# Fitting a nanobody to the loops of Toll-like receptor 2

A tyrosine, with its broad ring and hydrogen-bonding hydroxyl, sits amid the loops that form this site on Toll-like receptor 2 from Melipona bicolor. Hydrophobic and polar side chains surround it.

Target sequence: MRIDARTFRVVFFLRTLDLRNNTIDRIESNAFLPLYNLHKLEPSEKRLHKLGAQQFNGLFVLNRLTLSRNAIANLDPLAFRDCSNLKELHLSGNELTTVPDAPRDLALLKTLNHGENRSSL

Starting nanobody: EVQLVESGGGTVQPGGSLRLSCEVSGTGVKIYVSGWDRQAPGKQRELVATITKRGYTGYADSVKGRFAISRDKDKNTVYLEMNNLKPEDTAVYYCDVLWKDLRTGEPRHSWGQGTQVTVSS

Structure prediction before any mutation:
């Protein structure tokens, strides 16, 4: 199952979206763009392998993003460029081999969880 | 502390065109997303078009290819060009902005009073 921008058009005022315990295996570019009021997002996917630069576009007021327990091995450096208000980013339980650079410019970030990955530190 | 001044609504025949404008004014404001939503009688309010501060646009399927959203950042004005109008486009159209109050740091959401668009004959 995949999600795109058409999925959320009538609920654009939504502040919290929890996608855990479903069969989502792909997030299209700009899929959450209609949800620009979103503060918390939980895309709990066992099958997400990479995050490009466009999946989280438009989430300017997002405070918490939880991507734990996916299969993410590739994280585009620009993946969070719109998420300038992000305070919590959870990446634990993925396939990352290095500490990701993408969240480095998030000035408000208080929590970055990246444990249980493939880091060779 | 934003003010939204909408204009351009009215009545047209099928196939006609209208241009909606929304001038956004206020001090100490950072605009993240501007857009238009509409509500027809007996229907849910729906997101029609959005444009982010970085220029990404999104459209409802029902208006794609017929409507175009744009922004003049010098005038801080957002436009909706509506072409090939159909009776199902009849609705109250609302200007919609997500912005940050730079004095408090809090994100805010503001709507205009709405402008009627009627497609009939």
């Amino acid at each position: 199952m995949r999600i795109d921008a058409r999925t959320f058009r009538v609920v654009f005022f939504l502040r919290t979206l929890d996608l855990r315990n479903n069969t989502i295996d792909r997030i299209e570019s700009n899929a959450f763009l209609p949800l620009y009021n979103l503060h918390k997002l939980e895309p709990s996917e066992k099958r997400l392998h990479k995050l490009g630069a466009q999946q989280f576009n438009g989430l300017f007021v997002l405070n918490r993003l939880t991507l734990s327990r996916n299969a993410i091995a590739n994280l585009d450096p620009l993946a969070f460029r719109d998420c300038s208000n992000l305070k919590e980013l959870h990446l634990s339980g993925n396939e990352l081999t290095t500490v990701p650079d993408a969240p480095r410019d998030l000035a408000l970030l208080k929590t970055l969880n990246h444990g249980e990955n493939r880091s060779s530190l | 502390e934003v003010q939204l001044v909408e204009s351009g609504g009215g009545t047209v025949q099928p196939g006609g065109s209208l241009r909606l404008s929304c001038e956004v004014s206020g001090t100490g404001v950072k605009i993240y997303v501007s857009g238009w939503d509409r509500q027809a009688p007996g229907k849910q309010r729906e997101l029609v078009a959005t444009i982010t501060k970085r220029g990404y646009t999104g459209y409802a399927d029902s208006v794609k290819g017929r409507f175009a959203i744009s922004r003049d950042k010098d005038k801080n004005t957002v436009y909706l060009e509506m072409n090939n109008l159909k009776p199902e486009d009849t609705a109250v159209y609302y200007c919609d902005v997500l912005w940050k109050d730079l004095r408090t740091g809090e994100p805010r959401h503001s709507w205009g009073q709405g402008t009627q668009v009627t497609v009939s004959s």

All structures and outcomes here come from computation, not from experiment. Numbering runs sequentially along each chain, without an antibody scheme. Substitutions are always in the binder, and each variant is compared with the parent sequence, the best design up to that point.

## Around target Tyr36 and Phe60

Is binding predicted to be tighter or looser after Tyr32Arg + Tyr59Leu + Asp96Glu + Leu98Trp? Looser. In the parent sequence, binder Tyr32 rests on target Phe60 and Val61, while binder Asp96 and Leu98 contact target Tyr36. Added charge and bulk may disturb this patch, but the variant cannot be placed reliably, so its contacts are unknown.

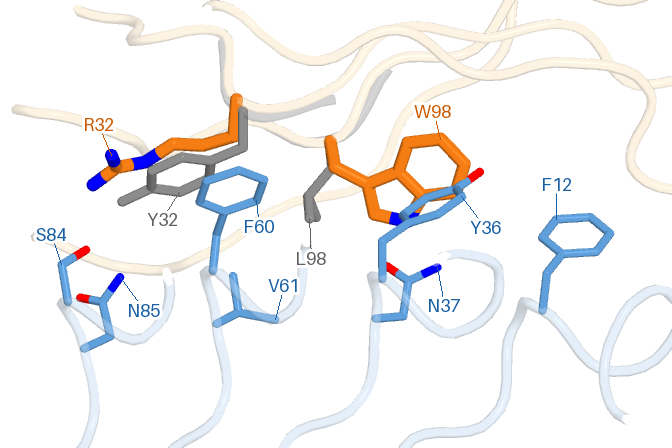
Leu98Trp and Tyr32Arg laid onto the parent pose near target Tyr36, Phe60 and Val61, with old side chains gray, new ones orange and target residues blue. These views use one predicted model apiece and draw its polar contacts as dashes; the text goes by what most predictions agree on, which may be fewer bonds.

Is Val33Met + Leu98Ile an upgrade or a downgrade in predicted binding? A downgrade. Binder Val33 in CDR1 and Leu98 in CDR3 both lie against target Tyr36. Their replacements are still hydrophobic, so shape may be the difficulty, although no dependable pose emerges to confirm it.

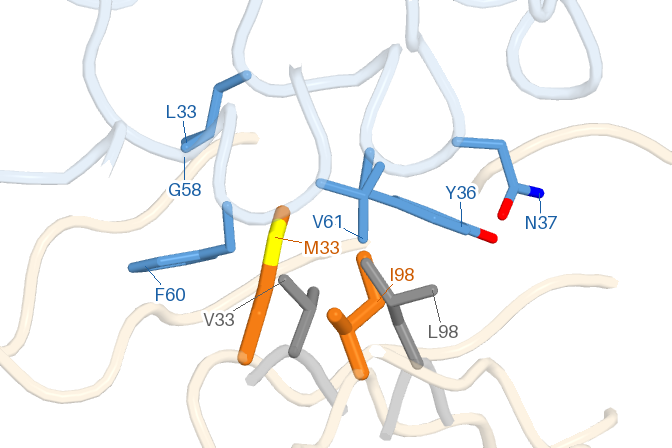
Val33Met and Leu98Ile near target Tyr36, Phe60 and Val61.

Which is predicted to bind more tightly, Thr52Ser + Arg54Gly + Leu98His + Lys100Leu or the parent sequence? The parent sequence. Binder Arg54 forms a salt bridge with target Asp82 and a hydrogen bond with target Asn57, and glycine can supply neither side-chain interaction. With four changes and an uncertain pose, however, no single cause stands out.

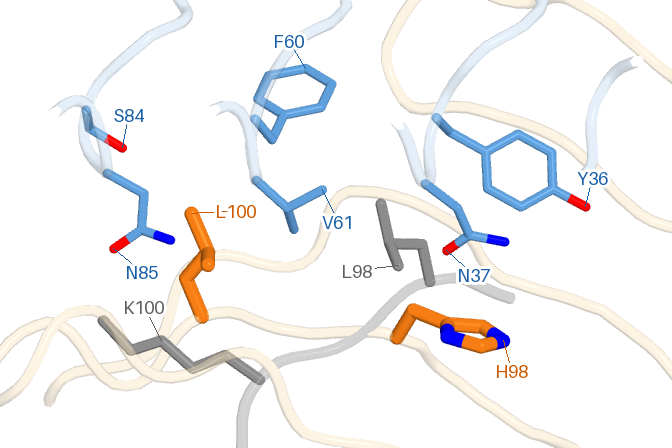
Leu98His and Lys100Leu near target Tyr36, Phe60 and Asn85.

## CDR2 and the neighbouring loops

Is Tyr56Leu expected to increase affinity? Yes, by a large margin, and it is carried forward. The CDR2 tyrosine lies against target Asn57 and hydrogen-bonds to target Arg81. Leucine gives up that bond, keeps the Asn57 contact and adds one with target Leu33. A compact nonpolar side chain probably fits here better than a ring.

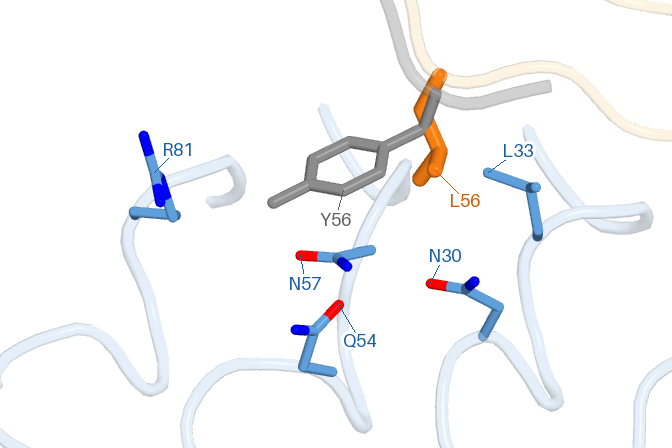
Tyr56Leu near target Leu33, Asn57 and Arg81.

Does Arg108His tighten or loosen predicted binding? Neither, really, and the parent sequence stays. This CDR3 position makes no lasting target contact with either side chain. A backbone hydrogen bond appears between binder Leu47 and target Arg9, without evident benefit.

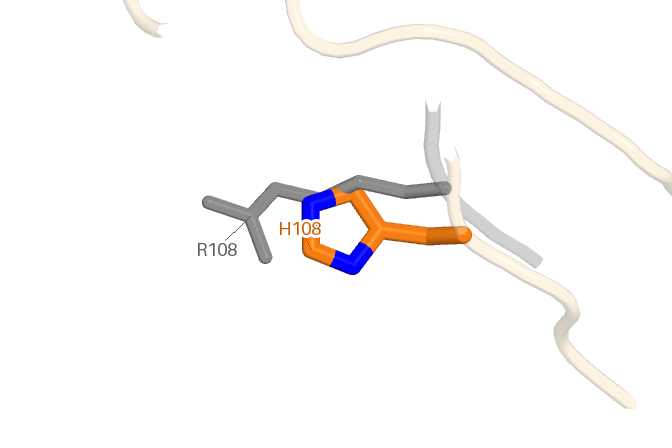
Arg108His, with no target residue close enough to draw.

For predicted binding, is Gly58Trp + Gly105Tyr an upgrade or a downgrade? An upgrade, and both substitutions join the parent sequence. Binder Gly58 only grazes target Leu33, whereas tryptophan covers target Ala5, Arg9, Leu33 and Pro34 and hydrogen-bonds to the Ala5 backbone. Binder Tyr105 has no steady contact in this variant. The tryptophan is therefore the likelier contributor, though neither change is tested alone.

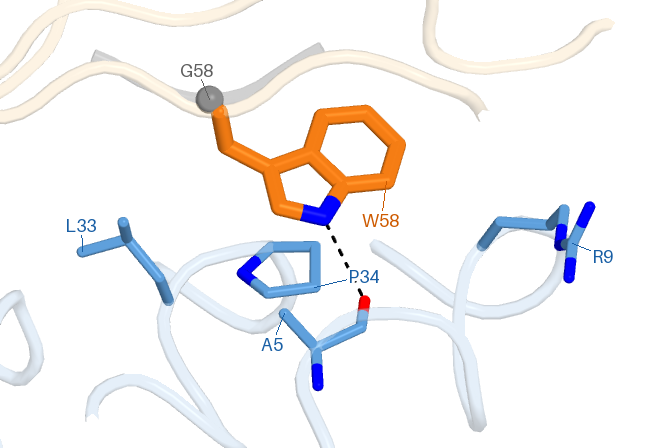
Gly58Trp near target Ala5, Arg9, Leu33 and Pro34.

Compare Lys53Ile with the parent sequence: which has the stronger modelled binding? They look equivalent, so the substitution is set aside. Both side chains lean on target Phe60, suggesting that hydrocarbon contact suffices without the charge. Elsewhere, binder Lys100 gains hydrogen bonds while binder Tyr32 loses contacts.

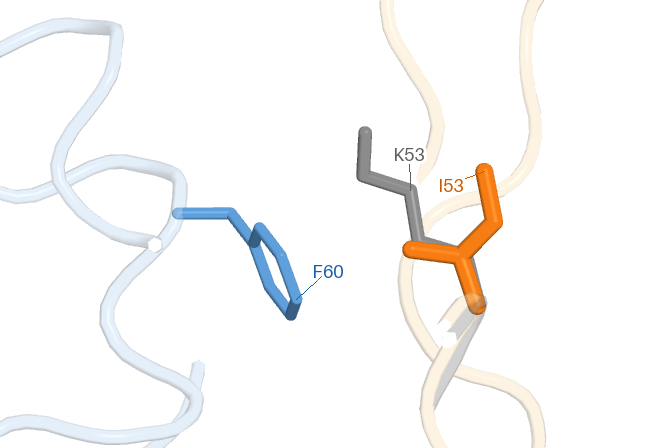
Lys53Ile beside target Phe60.

Should Tyr32Phe + Arg54Met + Leu56Met + Leu98Thr raise affinity? No, a large decrease is expected. Phenylalanine lacks the hydroxyl with which binder Tyr32 can bond to target Asn85, and methionine cannot replace the Arg54 salt bridge to target Asp82. These losses are plausible causes, but the variant yields no trustworthy pose.

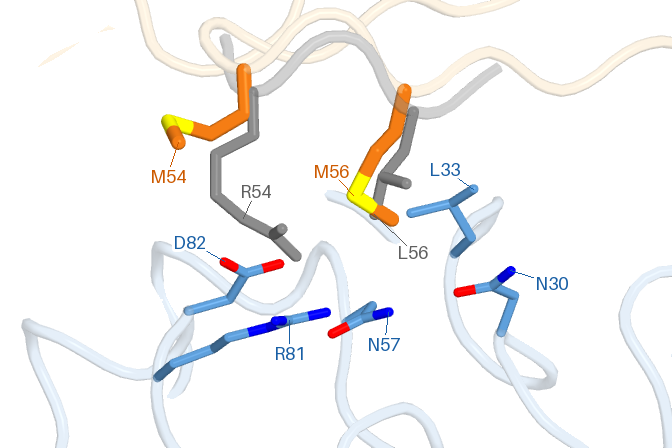
Leu56Met and Arg54Met near target Leu33, Asn57, Arg81 and Asp82.

Is predicted binding tighter or looser with Val33Gly + Arg54Glu + Leu56Ile + Leu98Tyr? Much looser. Glycine removes a side chain that touches target Tyr36 and Phe60, and glutamate would put a negative charge near target Asp82. Repulsion is possible, though the binder's placement is too uncertain to show it.

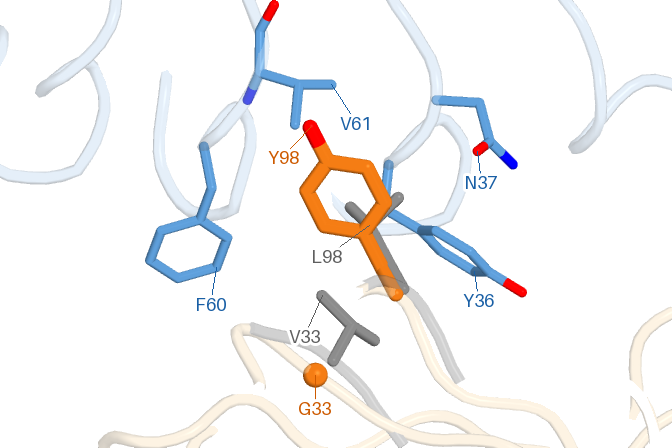
Leu98Tyr and Val33Gly laid onto the parent pose near target Tyr36, Phe60 and Val61.

## CDR3 and the flanks of the site

Is Leu56Tyr + His109Arg a step up or down in predicted binding? A large step down. Binder His109 hydrogen-bonds to target Tyr36 and Asn37; arginine keeps Tyr36 and reaches target Phe12 but loses Asn37. Reversing the earlier Tyr56Leu gain probably costs something too. The restored tyrosine does touch target Leu33, so that contact alone cannot explain leucine's advantage.

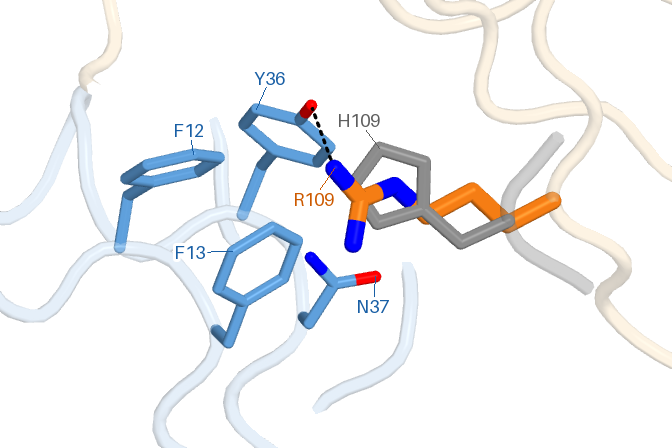
His109Arg near target Phe12, Phe13, Tyr36 and Asn37.

Which should bind more tightly, Leu98Gly or the parent sequence? Neither is predicted to lead, and the parent sequence stays. Glycine gives up leucine's contacts with target Tyr36 and Val61. Meanwhile, binder Lys100 gains hydrogen bonds to target Ser84 and the Phe60 backbone, which may compensate.

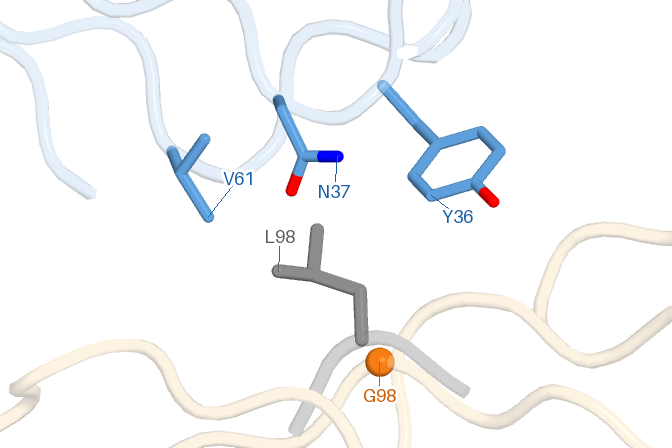
Leu98Gly near target Tyr36, Asn37 and Val61.

Is Arg103Glu expected to increase affinity? No, little change is expected, and it is not kept. Neither side chain engages the target consistently, which probably explains why this CDR3 position tolerates a charge reversal.

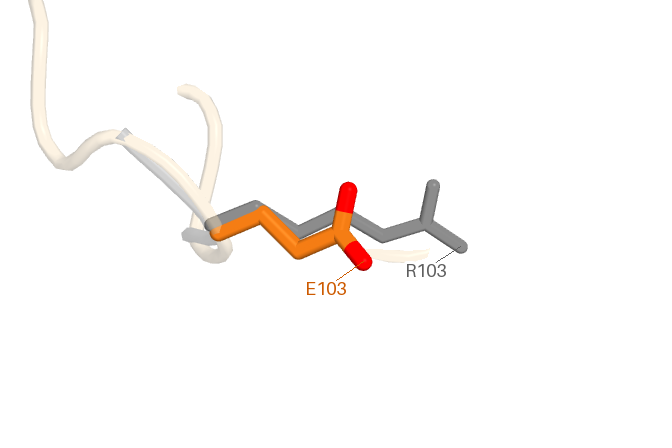
Arg103Glu, with no target residue within drawing range.

Does modelled binding tighten or loosen after Thr50Pro + Arg54Leu + Leu56Thr + Asp96Gly? It loosens greatly. Binder Thr50 and Asp96 both contact target Tyr36, while binder Arg54 and Leu56 meet target Asn57. The variant alters both regions at once, and proline may also strain the backbone. Without a credible pose, these effects cannot be separated.

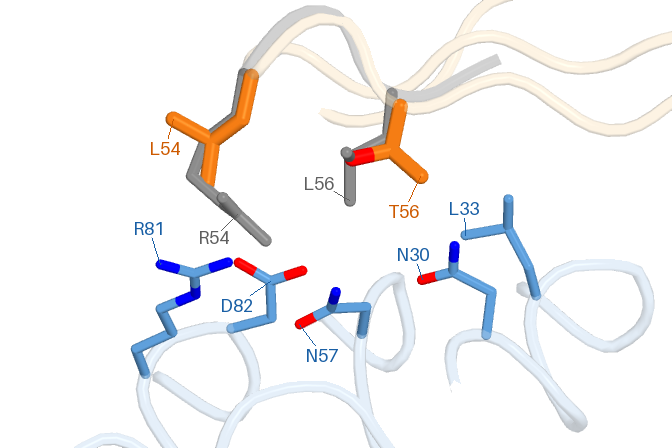
Arg54Leu and Leu56Thr near target Leu33, Asn57, Arg81 and Asp82.

Is Tyr32Arg + Leu56Gln a predicted upgrade or downgrade for binding? A large downgrade. Arginine still touches target Phe60 but loses the tyrosine's contacts with target Val61 and Asn85, and binder Lys100 also loses its bond to Asn85. Glutamine stays against target Asn57. More polar side chains may suit both positions poorly, but their shares of the loss are unknown.

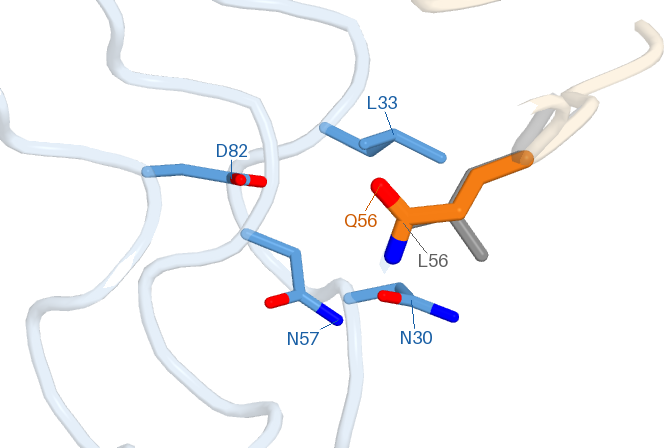
Leu56Gln near target Asn30, Leu33 and Asn57.

Compare Ser34Met + Lys53Ile + Leu98Gly + His109Leu with the parent sequence: which is predicted to bind more tightly? The variant, and all four substitutions are carried forward. Binder Leu109 lies against target Tyr36 and Asn37 without histidine's hydrogen bonds, Ile53 stays on target Phe60, and Met34 and Gly98 make no steady target contact.

Binder Tyr32 trades its bond to target Asn85 for one to the Tyr36 backbone, perhaps using room vacated by Leu98, and binder Lys100 bonds to the target Phe60 backbone. Lys53Ile and Leu98Gly are each neutral alone, so the gain may come from the other two or from the combination.

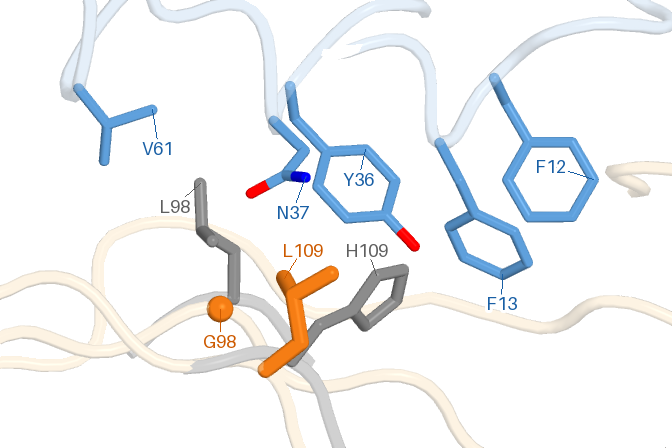
His109Leu and Leu98Gly near target Tyr36, Asn37 and Val61.

Is Lys100Glu expected to raise affinity? No, a large drop is expected, so the parent sequence stands. Lysine hydrogen-bonds to target Ser84, Asn85 and the Phe60 backbone, whereas glutamate merely brushes Asn85. Being shorter and unable to donate hydrogen bonds, it probably cannot sustain this network. Binder Tyr32 also loses its hold on target Tyr36, and a new salt bridge between binder Glu46 and target Arg9 does not make up the difference.

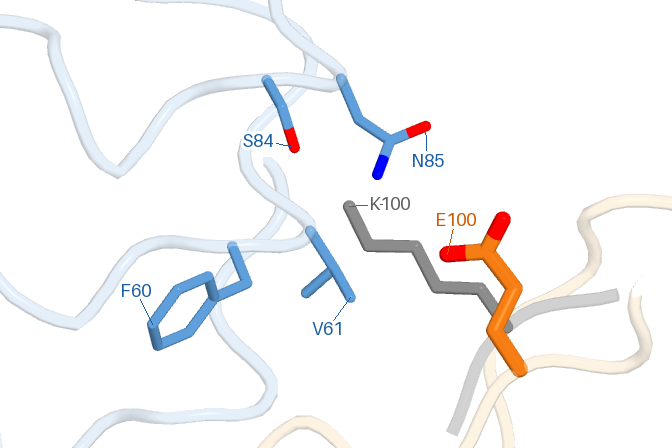
Lys100Glu near target Phe60, Ser84 and Asn85.

## The whole interface

The best design carries Ser34Met + Lys53Ile + Tyr56Leu + Gly58Trp + Leu98Gly + Gly105Tyr + His109Leu. Its predicted binding is far stronger than that of the starting nanobody, and its interface is modelled with confidence.

Final sequence: EVQLVESGGGTVQPGGSLRLSCEVSGTGVKIYVMGWDRQAPGKQRELVATITIRGLTWYADSVKGRFAISRDKDKNTVYLEMNNLKPEDTAVYYCDVGWKDLRTYEPRLSWGQGTQVTVSS

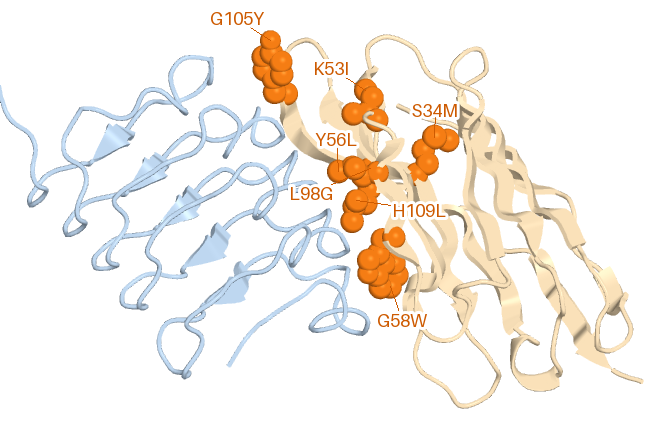
The final complex, with the target pale blue, the binder pale orange and side chains that differ from the start shown as orange spheres.

The predictions favor largely nonpolar coverage of target Tyr36, Phe60 and Val61. Binder Tyr32 touches all three, supported by Val33, Leu47, Thr50 and Leu109 on Tyr36, Thr52 and Ile53 on Phe60, and Pro107 on Val61. Beside target Leu33, they favor leucine at binder position 56 and, less certainly, tryptophan at 58. Binder Tyr105 reaches target Asn85 and Leu108 in the final model, but its own contribution is untested.

At the polar edge, the predictions favor a long hydrogen-bond donor, lysine, at binder position 100. They also support keeping Arg54 opposite target Asp82, although it is only ever replaced alongside other residues. Binder positions 103 and 108 tolerate the changes tried, and position 98 can do without a side chain.

The choices they disfavor most clearly are glutamate at binder position 100 and a return to tyrosine at 56. Arginine at 32, and replacing several contact residues around target Tyr36 and Asn57 at once, also call for caution.